# Designing a minibinder for a CheR family methyltransferase

The target is a CheR family methyltransferase from Clostridia.

Target sequence: MKIWSAACSTGEEPYTISIILQEMLEHPEKWEIEILASDINTEVLKSARIGIYESRAVRDVPPEYLEKYFTRMQDRYLVNLSVRKPVSFKRINLMDQNEMNVVKGCDFIFCRNCLIYFDDESRKSVLDSFYESLNPGGFIFLGHSESVGRFSSAYKVQRIGDTIVYSRPKQYYGEKDLHVNDAQIARYSY

Starting binder: MDEKILEDIRKFIEEEKKNPDERAEFAVIMLFIYQFLDFADKYSGGGKIGGWEFIDEFKKLYKK

The predicted pose of the binder on its target:
């Protein structure tokens, strides 16, 4: 299972994903979990790799999760090894197709805070690259005010309550998809 | 806590139960993480490890 935290900044998002996965999966040991955390800014990646946070950044974390996932250092908190283990950090420029083309086989992509800075042409290019990085049936999570719009018609759009979710459709003409039944396809279409 | 977020997650859980494969468990958790992070950005000012008050309620929804 591969998750991509694109534009991870100082690492709050990928570490949050790691913690919640460990808390909510019934059998996390059955999964090979990889969280790729990327940003163009090498200084924030340096901070993210260190994984030390001020008390304000963890103020709302319940004491039991602070004790489980962090090591207290006076009024700062270090993310424990168990949280860091599935996370890898890499510098990726979302506008560089050679760097983007290296990332493949993602099941989930988070890009919540970066597309707002791109013009329409650049946004389309990034969304097309994310599509190629997704496995069939994979999901992408964008910022609340961001949409795929007319930039890519290849994404499947689902409304779940008031939330809009984007995914890459399952492919049924590839050699790896020859045995997928139509009932599973129809379920994802509604 | 935002009841609308919980209702959206409940609807997604109901749809994913119709397709009982191991990927469905991940998809439900990822939708929760997405909502969790969006809430944390709005209330905590972004760039924080926050919004943890939802996790116990979300566990109740996921387990039934």
């Amino acid at each position: 299972m591969k998750i991509w935290s694109a534009a991870c900044s100082t690492g709050e998002e990928p570490y949050t994903i790691s913690i919640i996965l460990q808390e909510m999966l019934e059998h996390p040991e059955k999964w090979e979990i990889e969280i790729l955390a990327s940003d163009i800014n090498t200084e924030v990646l340096k901070s993210a790799r260190i994984g030390i946070y001020e008390s304000r950044a963890v103020r709302d974390v319940p004491p039991e999760y602070l004790e489980k996932y962090f090591t207290r250092m006076q009024d700062r908190y270090l993310v424990n090894l168990s949280v860091r283990k599935p996370v890898s950090f890499k510098r990726i420029n979302l506008m560089d197709q050679n760097e983007m083309n290296v990332v493949k086989g993602c099941d989930f992509i988070f890009c919540r805070n970066c597309l707002i800075y791109f013009d329409d042409e650049s946004r389309k290019s990034v969304l097309d690259s994310f599509y190629e990085s997704l496995n069939p049936g994979g999901f992408i999570f964008l910022g609340h005010s961001e949409s795929v719009g007319r930039f890519s018609s290849a994404y499947k759009v689902q409304r779940i309550g008031d939330t809009i979710v984007y995914s890459r459709p399952k492919q049924y003409y590839g050699e790896k998809d020859l045995h997928v039944n139509d009932a599973q396809i129809a379920r994802y279409s509604y | 806590m935002d009841e609308k977020i919980l209702e959206d997650i409940r609807k997604f859980i109901e749809e994913e139960k119709k397709n009982p494969d191991e990927r469905a468990e991940f998809a439900v958790i990822m939708l929760f993480i997405y909502q969790f992070l969006d809430f944390a950005d709005k209330y905590s000012g972004g760039g924080k490890i926050g919004g943890w008050e939802f996790i116990d309620e979300f566990k109740k929804l996921y387990k039934k």

Every structure here is predicted, and every binding outcome is computed from those structures rather than measured.

1. Problem: Binder M30 sits against target L21, F108, F110 and F141, and binder L37 against target E13, T16, F110 and R112. What does M30F+L37Q do to binding? Solution: It strengthens predicted binding, making this mutant the incumbent, the design to build on. F30 adds target I3 and I17, while Q37 only grazes the target. Fuller hydrophobic packing probably outweighs that loss.

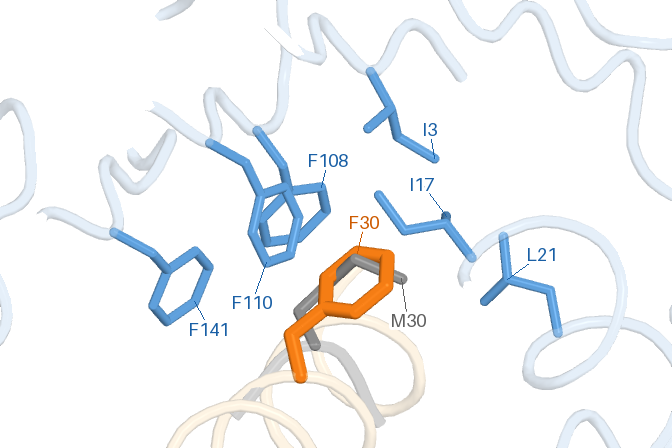
M30F among target I3, I17, L21, F108, F110 and F141, with the old side chain gray, the new orange and target residues blue. The close-ups each come from a single predicted structure, whose polar contacts are dashed; the text counts only contacts that most of the models share.

2. Problem: Binder F12 touches target F139, and binder Q37 grazes target T16 and R112. On a budget for improvements only, does F12Q+Q37M qualify? Solution: It doesn't; predicted binding falls sharply. No reliable pose emerges, so contacts cannot explain why.

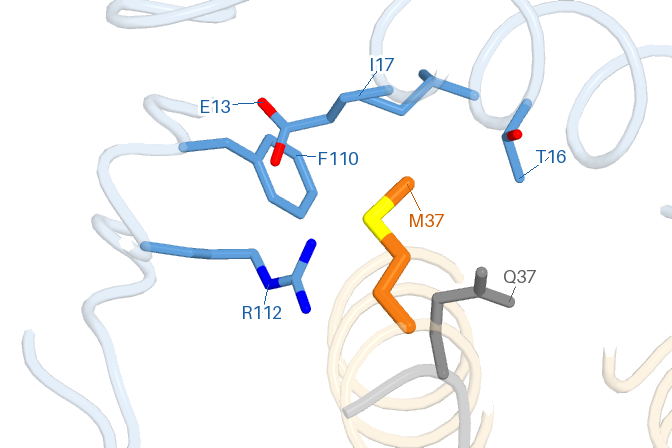
Q37M near target E13, T16, F110 and R112.

3. Problem: Binder F12 and K63 touch target F139 and E26, respectively. How should F12L+K63E affect engagement? Solution: Expect weaker engagement. L12 only brushes target I160, and E63 has no steady partner. Lost aromatic packing or a negative charge near target E26 could be responsible.

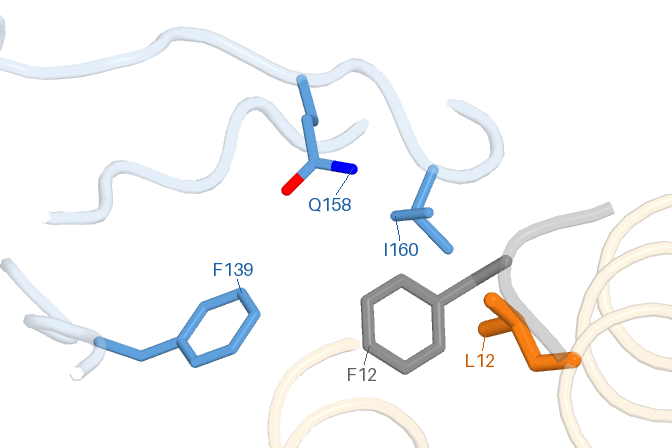
F12L beside target F139, Q158 and I160.

4. Problem: Binder Y34 contacts target F141, L142 and V165, and binder K63 meets target E26; binder Q37 and D38 hardly engage. Does Y34N+Q37L+D38E+K63F beat the incumbent's affinity? Solution: Yes, predicted affinity is far better, and all four substitutions carry forward. N34 hydrogen-bonds to target R112, L37 regains target E13 and F110, and F63 keeps target E26. E38 forms a salt bridge with target R112 and a hydrogen bond to the target's H144 backbone. Surrounding the arginine with polar partners plausibly helps, though no substitution is isolated.

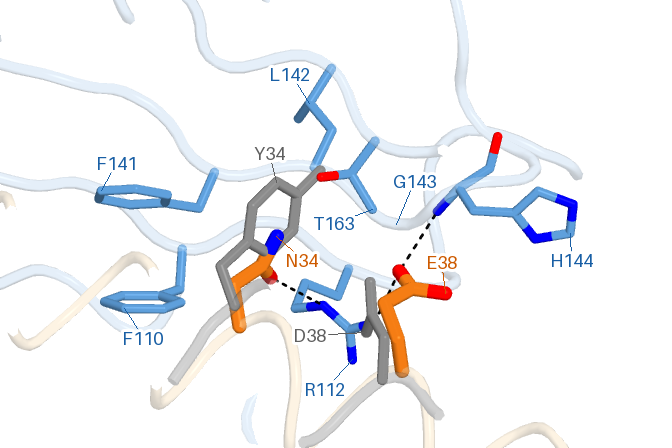
Y34N+D38E around target R112, F141, L142 and H144.

5. Problem: Binder A27 nestles against target F108 and F139, while binder G45 has no steady contact. Would A27F+G45S be a step backward? Solution: Yes, modelled binding worsens greatly. F27 adds target F141, I160 and V165, but binder F12 and I33 lose contacts, suggesting the ring crowds the interface. S45 stays unengaged.

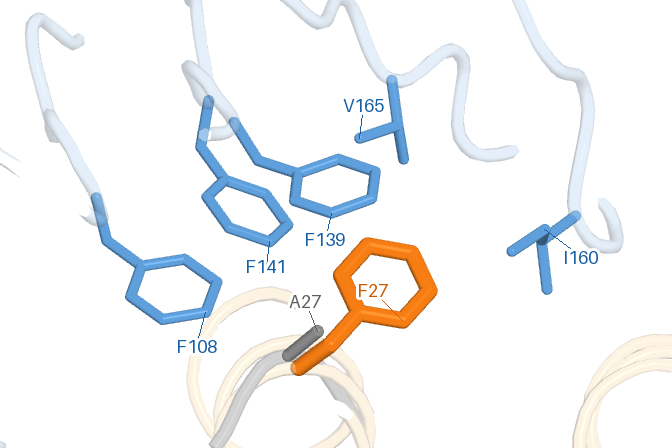
A27F among target F108, F139, F141, I160 and V165.

6. Problem: Binder A27 and F30 share target F108, binder I49 touches target E12, Y53 and F70, and binder F58 meets target M24. Is A27G+F30Y+I49V+F58L likely to strengthen binding? Solution: No, predicted binding is much weaker, with no dependable pose. Glycine may loosen the helix, and tyrosine may bury an unpaired hydroxyl.

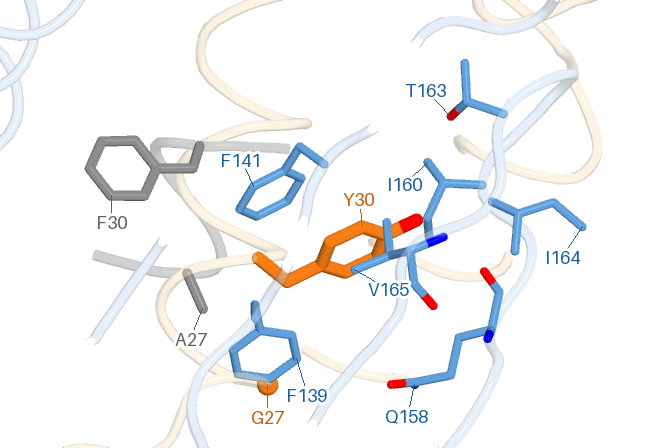
A27G+F30Y laid onto the incumbent's pose, near target F139, F141, I160 and V165.

7. Problem: Binder F12, E38, I49 and F58 touch target F139, R112, Y53 and M24, respectively. What does F12Q+E38D+I49F+F58V do to binding? Solution: It greatly weakens predicted binding. F49 adds target V58 and V61, but Q12 loses target F139 and Q158, and D38 keeps its salt bridge with less packing. The losses apparently dominate.

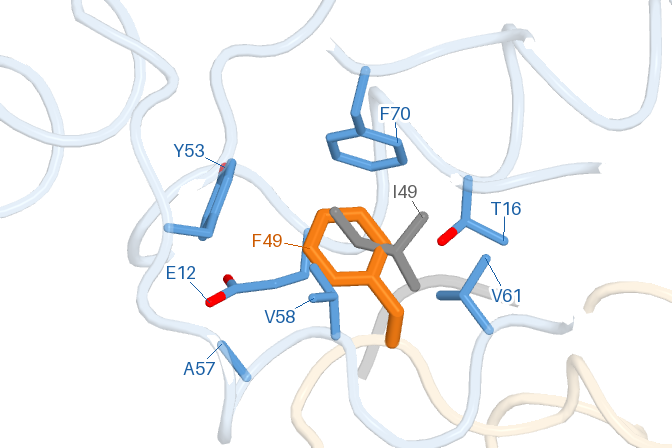
I49F among target E12, Y53, V58, V61 and F70.

8. Problem: Binder K4 has no steady partner, and binder L31 touches target I160. Does K4R+L31F earn a place on an improvements-only budget? Solution: No, computed binding drops steeply. R4 stays unengaged and F31 adds target T163 and V165, while binder F12 loses target F139 and Q158. The added bulk may displace the binder's first helix.

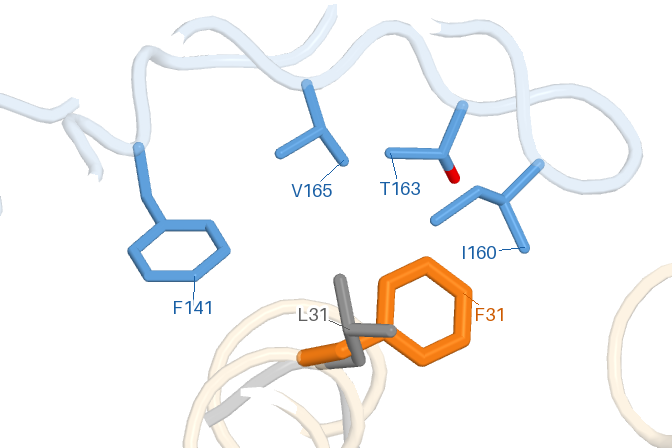
L31F beside target F141, I160, T163 and V165.

9. Problem: Binder L37 rests on target E13, F110 and R112, and binder F58 on target M24. What should L37S+F58Y mean for engagement? Solution: Expect far weaker engagement. Y58 keeps its partner, while S37 merely skims target R112 and H144. Lost packing may matter, but the first mutant improved with little contact at 37, so the explanation is incomplete.

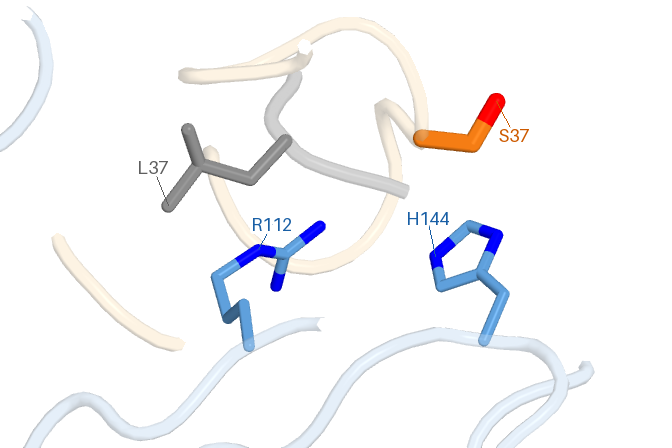
L37S near target R112 and H144, with the incumbent laid onto the mutant's pose.

10. Problem: Binder D21, E25 and I33 touch target K170, L25 and I17, respectively, and binder F54 grazes target M24. Does D21Y+E25Q+I33V+F54K offer better affinity than the incumbent? Solution: No, predicted affinity is much poorer. Y21 switches to target E26, Q25 keeps its contacts, V33 loses target I17, and K54 disengages. Reduced hydrophobic packing is a possible cause.

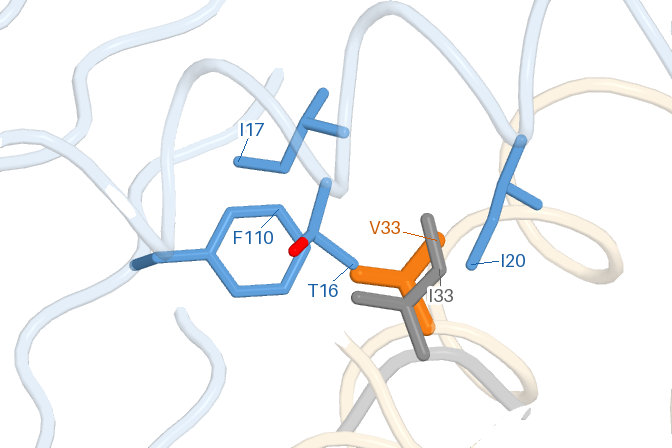
I33V beside target T16, I17, I20 and F110.

11. Problem: Binder F26 and F30 fill the patch around target L21 and F108, binder N19 hydrogen-bonds through its backbone to target K170, and binder S44 is unengaged. Would N19A+F26L+F30A+S44T be a step backward? Solution: Yes, a large one in predicted binding. L26 and A30 both lose target L21 and other partners, probably leaving the patch underfilled. A19 and T44 make only glancing contact.

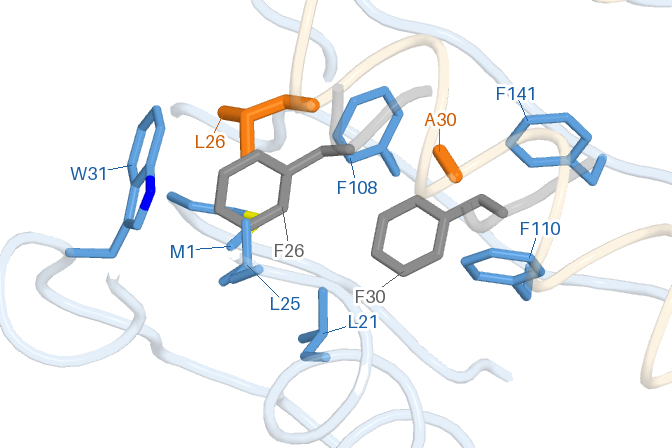
F26L+F30A among target L21, L25, W31, F108 and F141.

12. Problem: Binder D8 hydrogen-bonds to the target's G161 backbone, and binder F12 lies against target F139, Q158 and I160. Is D8L+F12E likely to strengthen binding? Solution: No, modelled binding weakens drastically, and the pose is uncertain. Leucine cannot make a side-chain hydrogen bond, and glutamate probably suits this largely nonpolar spot poorly.

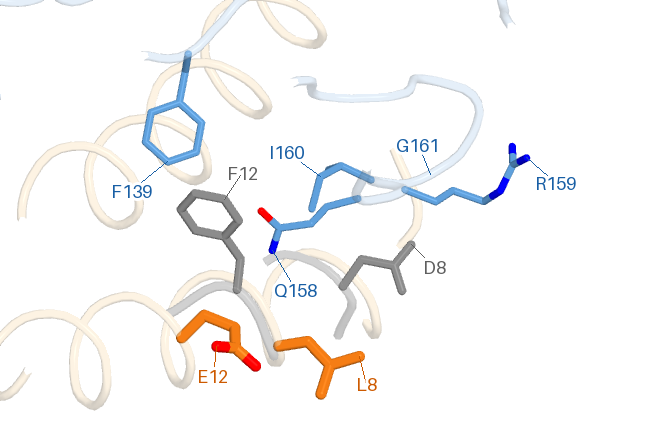
D8L+F12E laid onto the incumbent's pose, near target F139, Q158, I160 and G161.

13. Problem: Binder D8 and L31 share target I160, binder E22 meets target W31, and binder F30 sits among the target's phenylalanines. What does D8I+E22R+F30I+L31E do to binding? Solution: It weakens predicted binding severely, leaving no trustworthy pose. Removing a ring and placing charge against hydrophobic surface may both contribute.

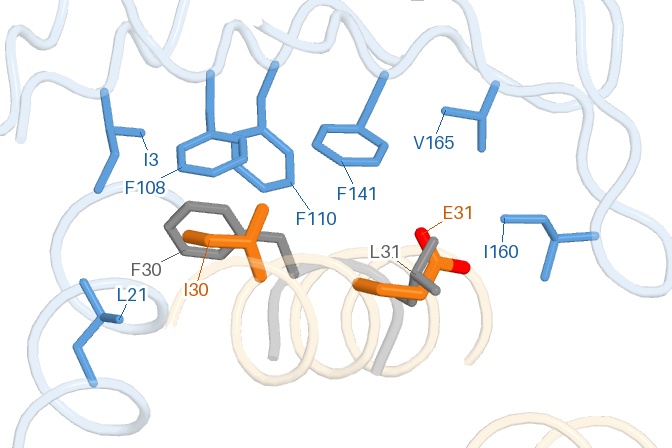
F30I+L31E near target F108, F110, F141 and I160.

14. Problem: Binder F30 contacts target F110 and nearby hydrophobic residues, binder E38 pairs with target R112, and binder F32 and F58 lie by target M24. Does F30Y+F32Y+E38D+F58L qualify if only gains are funded? Solution: It doesn't; computed binding plunges. Without a reliable pose, burial of the Y30 hydroxyl is only a suspect.

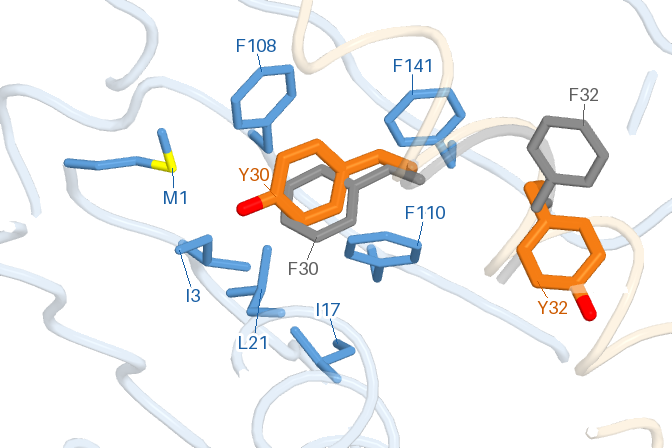
F30Y+F32Y with target I3, I17, L21, F108, F110 and F141.

15. Problem: Binder F12 covers target F139, Q158 and I160, and binder I29 meets target L21, M24 and L25. What would you predict for engagement after F12T+I29S? Solution: Expect much weaker engagement. The binder cannot be placed confidently, perhaps because small polar side chains replace hydrophobic anchors.

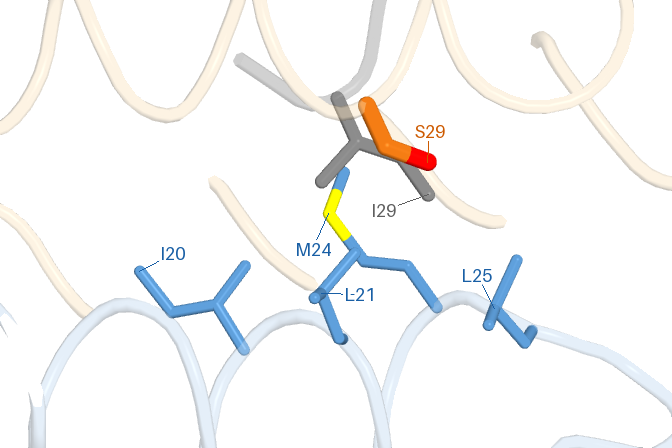
I29S beside target I20, L21, M24 and L25.

16. Problem: Binder F26 touches target M1, L21, L25, W31, I33 and F108, and binder L37 reaches target F110. Does F26L+L37M improve on the incumbent's affinity? Solution: No, predicted affinity is poorer. L26 loses target L21, W31 and I33, while M37 trades target F110 for T16. Both remain hydrophobic, so shape probably matters too.

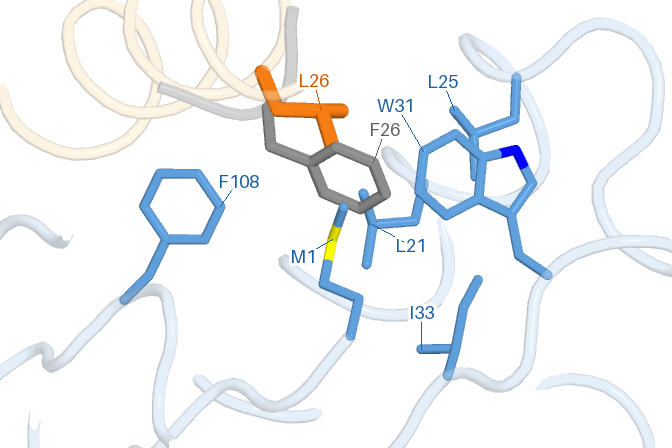
F26L among target M1, L21, L25, W31, I33 and F108.

17. Problem: Binder E25 hydrogen-bonds to the target's E26 backbone, and binder I29 leans on target L21, M24 and L25. Would E25Q+I29V set the binder back? Solution: Yes, predicted binding worsens sharply. No dependable pose is available to explain why such conservative substitutions cost so much.

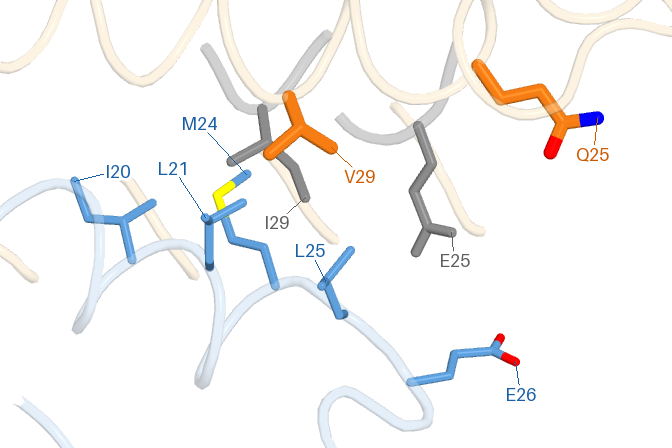
E25Q+I29V near target L21, M24, L25 and E26.

18. Problem: Binder E25 contacts target L25 and E26, while binder I49 touches target E12, Y53 and F70 and pairs backbones with target A57. Is E25D+I49V likely to strengthen binding? Solution: No, predicted binding is far weaker. D25 has no steady contact, and V49 touches only target D60. The shorter side chains may lack the necessary reach.

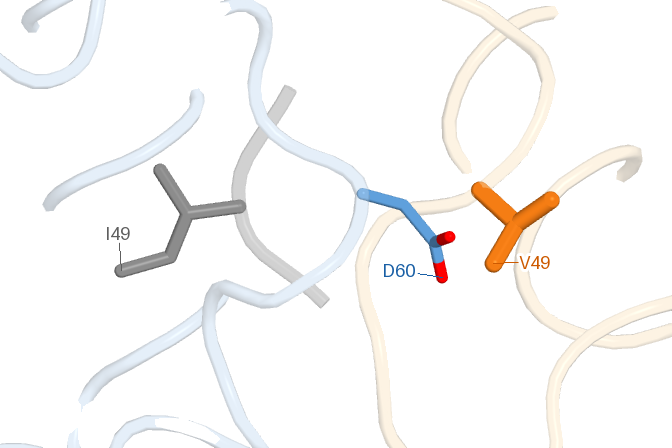
I49V near target D60, with the incumbent laid onto the mutant's pose.

The best design overall is mutant 4, with a confidently modelled interface and far better predicted binding than the start. It carries M30F+Y34N+D38E+K63F, with position 37 back to leucine.

Final binder: MDEKILEDIRKFIEEEKKNPDERAEFAVIFLFINQFLEFADKYSGGGKIGGWEFIDEFKKLYFK

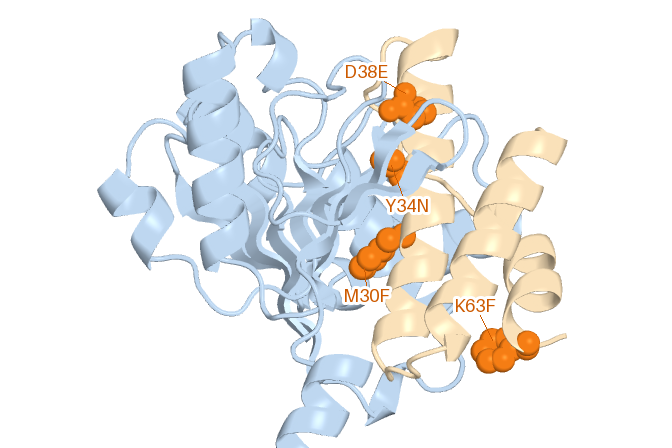
The final complex, with the target pale blue, the binder pale orange and side chains that differ from the start as orange spheres.

What does this target want? The predictions favor a binder helix that fills the hydrophobic surface around target L21, F108, F110 and F141. On the binder, that means phenylalanine at 26 and 30, isoleucine at 29 and 33, leucine at 31 and 37, and a small alanine at 27. Beside target R112, they favor polar and acidic partners: binder N34, E38 and D41. Around the edges, the preferred binder keeps aromatic F12 against target F139, E25 reaching the target's E26 backbone, and hydrophobic I49, W52 and F58.

The predictions disfavor mutants that shrink the binder's hydrophobic anchors or make them polar, put rings at 27 or 31, or shorten the glutamates at 25 and 38. Every mutant combines substitutions, so each preference at a single position remains an inference.